Client: The target is a Streptomyces helix-turn-helix transcriptional regulator: MSLGMQIRRLREDRGYSLEELAERSGLSFRGLIYIEHGQRSPSVLTLLDIASGLDVEPGELVNHVAQEGSGESAPQ

The starting nanobody is: QLQLVESGGGLVQAGGSLRLSCTASGSYIAAGWFRQGPGKEREFVAYIITSDGSTYYADSVKGRFTISRDNAKNTLYLQMNSLKSEDTAVYYCAAEPVSTPGVVVWGKGTRVTVSS

The predicted pose of the binder on its target:
């Protein structure tokens, strides 16, 4: 399951709209849409904010960054 | 451009303590620690936000590990107390540079071995 799909599943399981999760996470509505659709790669900061908004363990989301970013060395 | 150098790893007995350091060559907006145990994937340990000092911890280390920062030395610390064999891992410093928000830069890692 992609990171964006996992965030959507967790949000829907909790009955939150995109607007509600965006507010709880301190994100813009559009930014959250891009993240759920896999069109924007969130930073660790953003994932910590989303995890807080979903009330899930930080590692549930942040570990994806460690695994996707392992072996990558060049900054963008 | 941002470079991270970890130090402080070593061999320690279970129940002991160890402090890791990570010195950065430039400014970052957030930084933290990840670890990779034998045969495991790299996992989140702790993170700190420079603007307000907020900290985040994996549940497995809460109450035992403390992340902190010395702004003058541009150095990140991880104080590890009550160490367990499960804490054996290579510990990596990670940071999000001011110049490239959203990009994570990784150090080379420092090895921590907790013996029983």

Consultant: Every structure and binding effect discussed here is predicted by computation rather than measured.

Client: What happens with Ile29 to Tyr and Tyr56 to Trp in the nanobody?

Consultant: They are predicted to boost binding, so this candidate becomes the baseline. Tyr29 reaches target Leu45, whereas isoleucine had no lasting contact. Trp56 still rests on target Leu48, and its larger ring adds Leu45 and a hydrogen bond to Ser52. Covering these leucines may help, though neither replacement is tested alone.

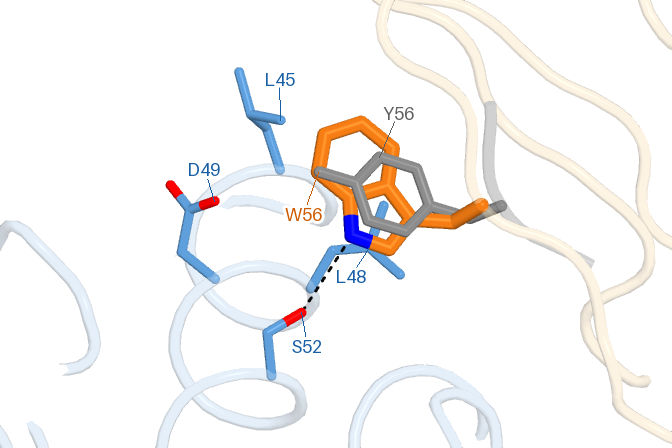
Tyr56 to Trp beside target Leu45, Leu48 and Ser52, with the old side chain gray, the new orange and the target's residues blue. The close-ups each come from a single predicted structure, whose polar contacts are dashed; the text goes by what most predictions agree on, which may be fewer bonds.

Client: How about Ile49 to Phe, Trp56 to Tyr and Ser99 to Glu?

Consultant: Predicted binding diminishes sharply. No reliable complex emerges, so the cause is uncertain, but Ile49 and Trp56 both covered target Leu45, while Ser99 had no regular partner.

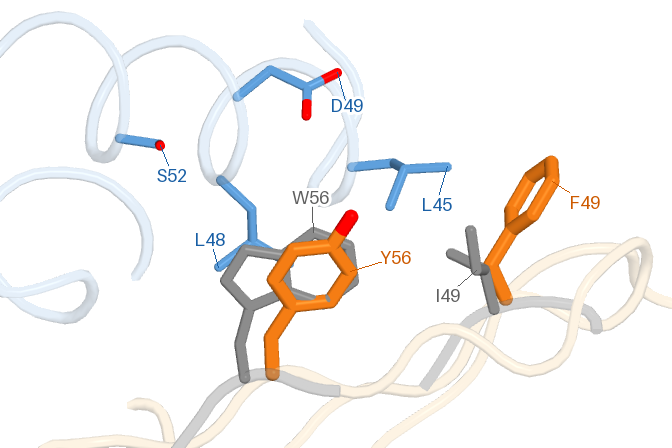
Trp56 to Tyr and Ile49 to Phe near target Leu45 and Leu48.

Client: And Gly102 to Thr, Val103 to Lys and Val104 to Ile?

Consultant: These are predicted to be damaging. Positions 102 and 103 lose faint contacts with target Ser43 and Glu72, and Ile104 only grazes Val44. Binder Glu96 gains contact with target Val44, but binder Trp106 leaves Ser70.

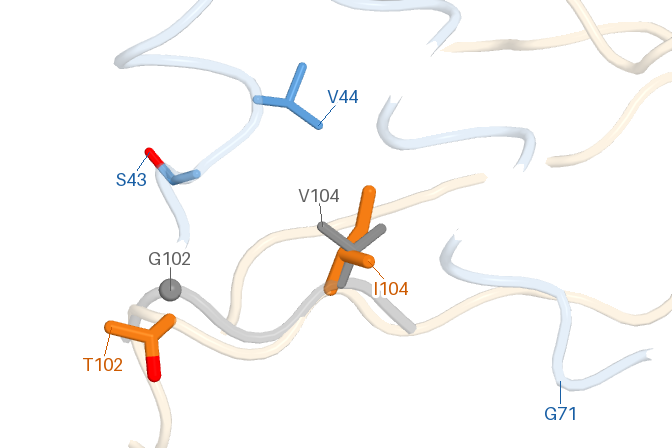
Val104 to Ile and Gly102 to Thr near target Ser43, Val44 and Gly71.

Client: What of Ala30 to Val with Glu96 to Val?

Consultant: The pair is predicted to be severely damaging, with no dependable placement. Ala30 brushed target Leu45, while Glu96 hydrogen-bonded to target Ser43 and the Leu45 backbone. Valine's side chain cannot form such bonds.

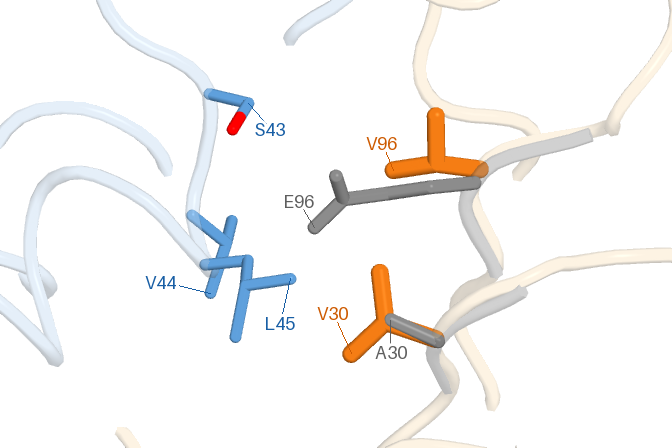
Glu96 to Val and Ala30 to Val, overlaid on the baseline pose near target Ser43 and Leu45.

Client: Tyr47 to Ile, Glu96 to Met and Val103 to Asn?

Consultant: Binding is predicted to diminish greatly, and the complex is uncertain. Methionine lacks glutamate's carboxylate, and isoleucine removes the ring that lay against target Val44 and Leu48. Either could matter; Val103 only skimmed target Glu72.

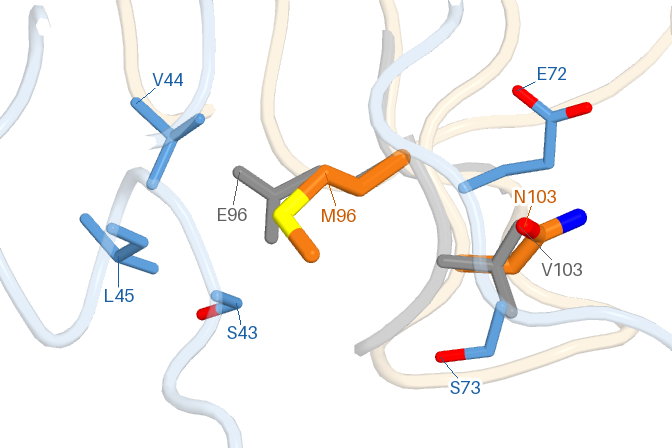
Glu96 to Met and Val103 to Asn, overlaid on the baseline pose near target Ser43, Leu45 and Glu72.

Client: What about Ile49 to Leu, Trp56 to Gly and Val104 to Thr?

Consultant: That is predicted to be very damaging, leaving no trustworthy arrangement. Glycine plausibly uncovers target Leu45 and Leu48 and forfeits the Ser52 bond, although reshaping position 49 or the lightly engaged 104 could contribute.

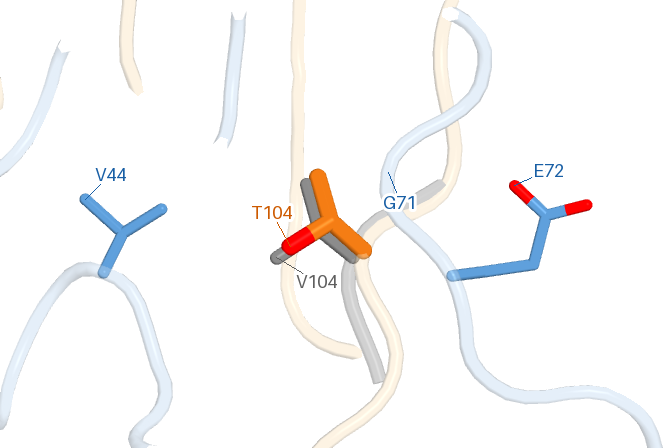
Val104 to Thr, overlaid on the baseline pose near target Val44, Gly71 and Glu72.

Client: Tyr29 to Trp with Glu96 to His?

Consultant: Expected binding diminishes steeply, with no clear docking position. Histidine can hydrogen-bond but differs from glutamate in shape and charge, and tryptophan may not fit where Tyr29 met target Leu45.

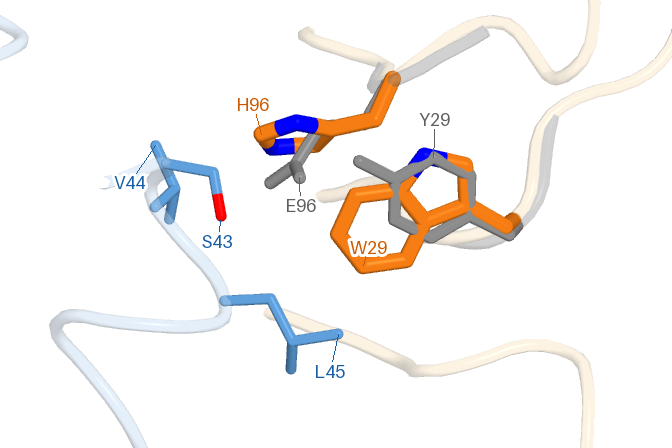
Glu96 to His and Tyr29 to Trp, overlaid on the baseline pose near target Ser43 and Leu45.

Client: How do Tyr47 to Phe and Glu96 to Phe fare?

Consultant: They are predicted to be highly damaging, and the placement is unreliable. Position 47 keeps a ring suited to target Val44 and Leu48, so losing glutamate's hydrogen bonds seems the likelier cause.

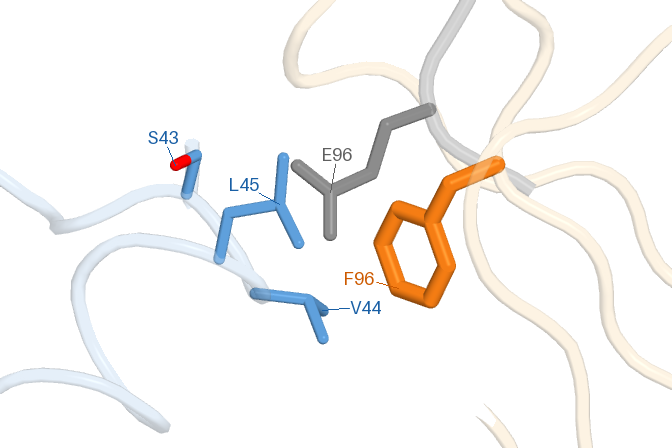
Glu96 to Phe beside target Ser43, Val44 and Leu45.

Client: And Tyr29 to Thr, Trp56 to Tyr and Glu96 to Asp?

Consultant: This candidate is predicted to diminish binding greatly. Thr29 leaves target Leu45, and Tyr56 holds only Leu48. Asp96 keeps the charge but merely brushes target Ser43, Val44 and Leu45, suggesting it is too short for glutamate's hydrogen bonds.

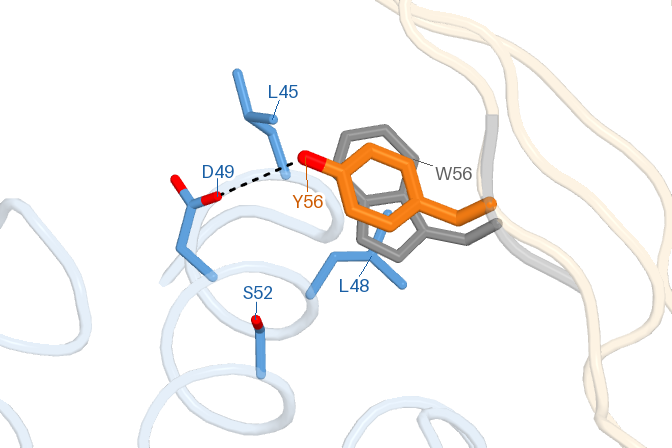
Trp56 to Tyr beside target Leu45, Leu48 and Ser52.

Client: Ala30 to Tyr and Val104 to Tyr?

Consultant: Together they are predicted to be severely damaging. Both original residues touched the target only lightly, at Leu45 and around Val44 respectively. Large rings might crowd those spots, but no credible complex shows this.

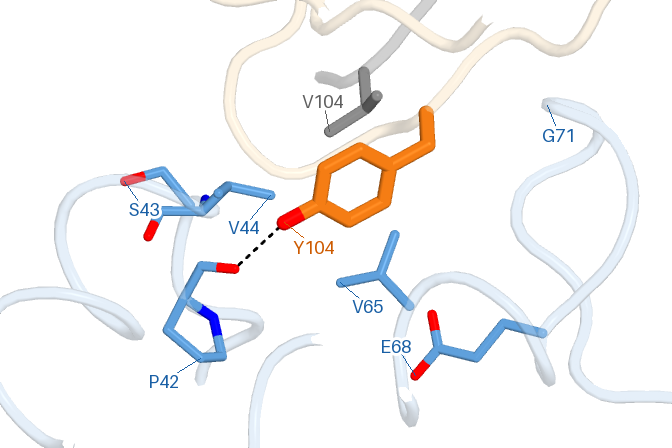
Val104 to Tyr near target Val44, Val65 and Gly71.

Client: What comes of Tyr47 to Ile, Trp56 to His and Glu96 to Met?

Consultant: Modelled binding is greatly diminished, with no settled pose. Both residues covering target Leu48 shrink and the carboxylate at 96 disappears, so several losses may combine.

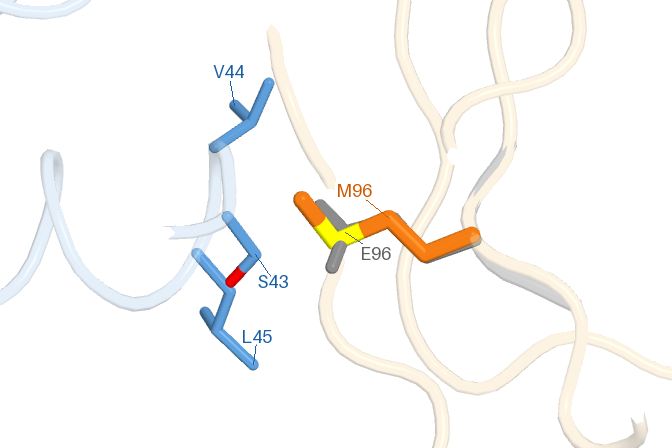
Glu96 to Met, overlaid on the baseline pose near target Ser43, Val44 and Leu45.

Client: How about Tyr29 to Thr, Ile49 to Arg and Gly102 to Asp?

Consultant: This is predicted to be advantageous and becomes the baseline. Arg49 keeps isoleucine's contact with target Leu45 and adds a salt bridge to target Asp49, a plausible source of the gain. Thr29 gives up Leu45 as binder Ala30 settles against it, and Asp102, like glycine, just grazes target Ser43.

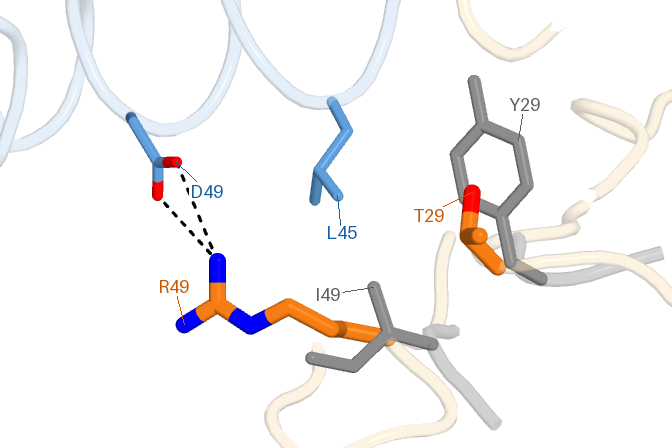
Ile49 to Arg and Tyr29 to Thr beside target Leu45 and Asp49.

Client: Tyr47 to Met, Trp56 to Ser and Glu96 to Thr?

Consultant: These are predicted to diminish binding. The nanobody shifts, though Met47 still meets target Val44 and Leu48. Little Ser56 loses target Leu45 and Ser52 and hardly reaches Leu48. Thr96 touches target Val44 but lacks glutamate's bonds to the Val44 and Leu45 backbone.

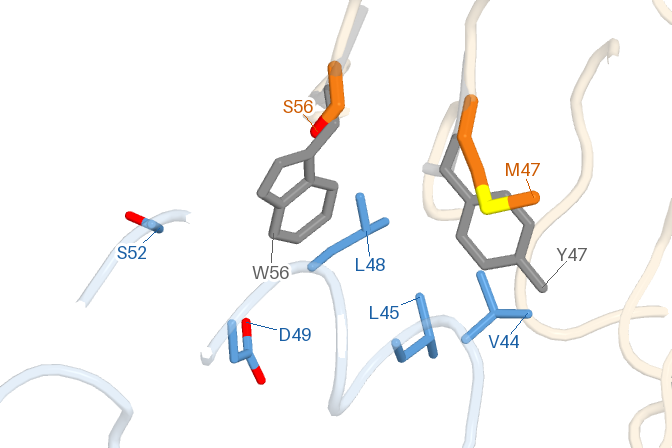
Trp56 to Ser and Tyr47 to Met near target Val44, Leu48 and Ser52.

Client: And Ala30 to Leu, Tyr47 to Phe and Asp102 to Thr?

Consultant: The combination is predicted to be damaging, which the contacts do not readily explain. Leu30 extends from target Leu45 to Val44 and Leu48, Phe47 keeps tyrosine's partners, and Thr102 sits more firmly on target Ser43. Binder Phe44 does trade target Leu48 for Gly59.

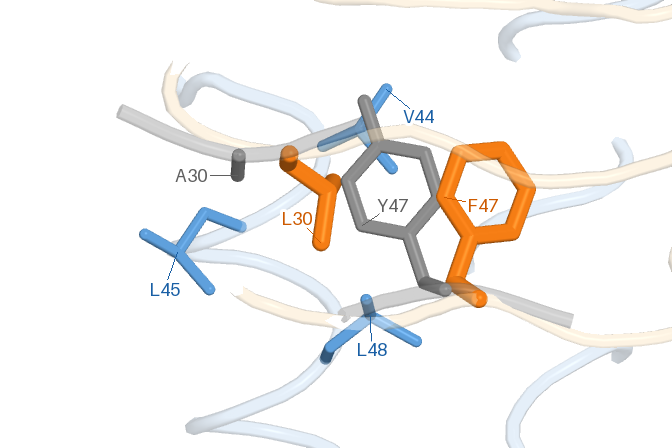
Tyr47 to Phe and Ala30 to Leu beside target Val44, Leu45 and Leu48.

Client: What about Val98 to Thr, Thr100 to Asn and Val104 to Ile?

Consultant: They are predicted to boost binding, giving a new baseline. Ile104 leans on target Val44 as valine did, and positions 98 and 100 have no persistent partner before or after. The contacts leave the gain unexplained.

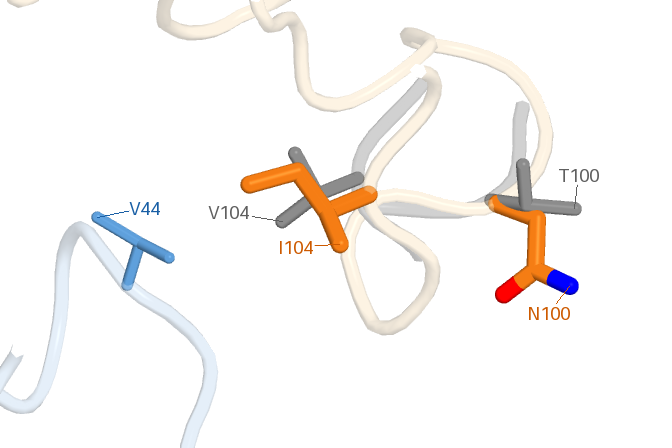
Val104 to Ile and Thr100 to Asn, with target Val44.

Client: Arg49 to Val with Val105 to Lys?

Consultant: That pair is predicted to be damaging. Val49 retains target Leu45 but cannot form the salt bridge, and binder Trp56 loses its hydrogen bonds to target Ser52 and the Leu48 backbone. Neither residue at 105 steadily engages the target, so position 49 is the likelier cause.

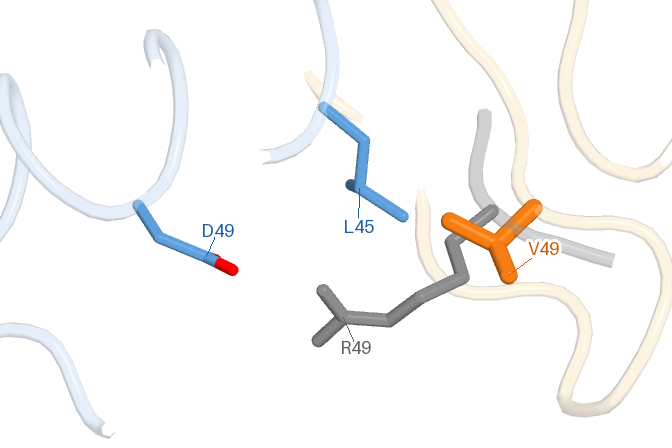
Arg49 to Val beside target Leu45 and Asp49.

Client: Which candidate is best overall?

Consultant: The one carrying Thr29, Arg49, Trp56, Thr98, Asn100, Asp102 and Ile104. It is predicted to bind far better than the start, with moderate confidence in its interface: QLQLVESGGGLVQAGGSLRLSCTASGSYTAAGWFRQGPGKEREFVAYIRTSDGSTWYADSVKGRFTISRDNAKNTLYLQMNSLKSEDTAVYYCAAEPTSNPDVIVWGKGTRVTVSS

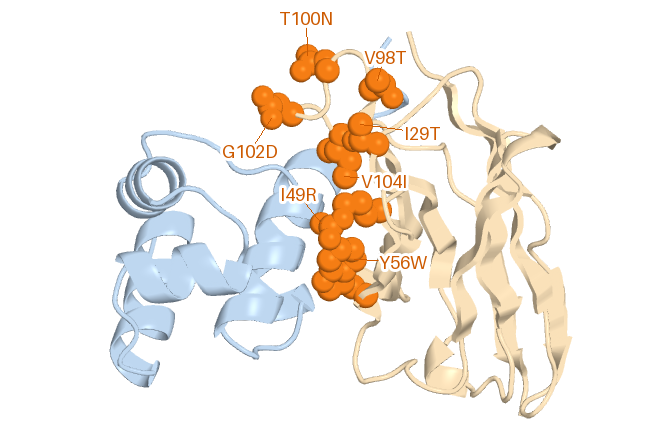
The final complex, with the target pale blue, the binder pale orange and side chains differing from the start as orange spheres.

Client: What does this target want from a binder?

Consultant: The predictions favor covering its hydrophobic Val44, Leu45 and Leu48 while pairing with nearby polar groups. On the binder, that means Tyr47's ring, a large hydrogen-bonding ring at Trp56, a long positive side chain at Arg49 for target Asp49, and Glu96 reaching the target's Leu45 backbone. The binder's aromatic Phe34, Phe44 and Trp106, never varied, cover the area around target Val62 and Ala66.

The predictions disfavor shrinking Trp56, replacing Glu96 or Tyr47, removing Arg49's charge and enlarging Ala30. Because the replacements always come in groups, each of these preferences remains an inference.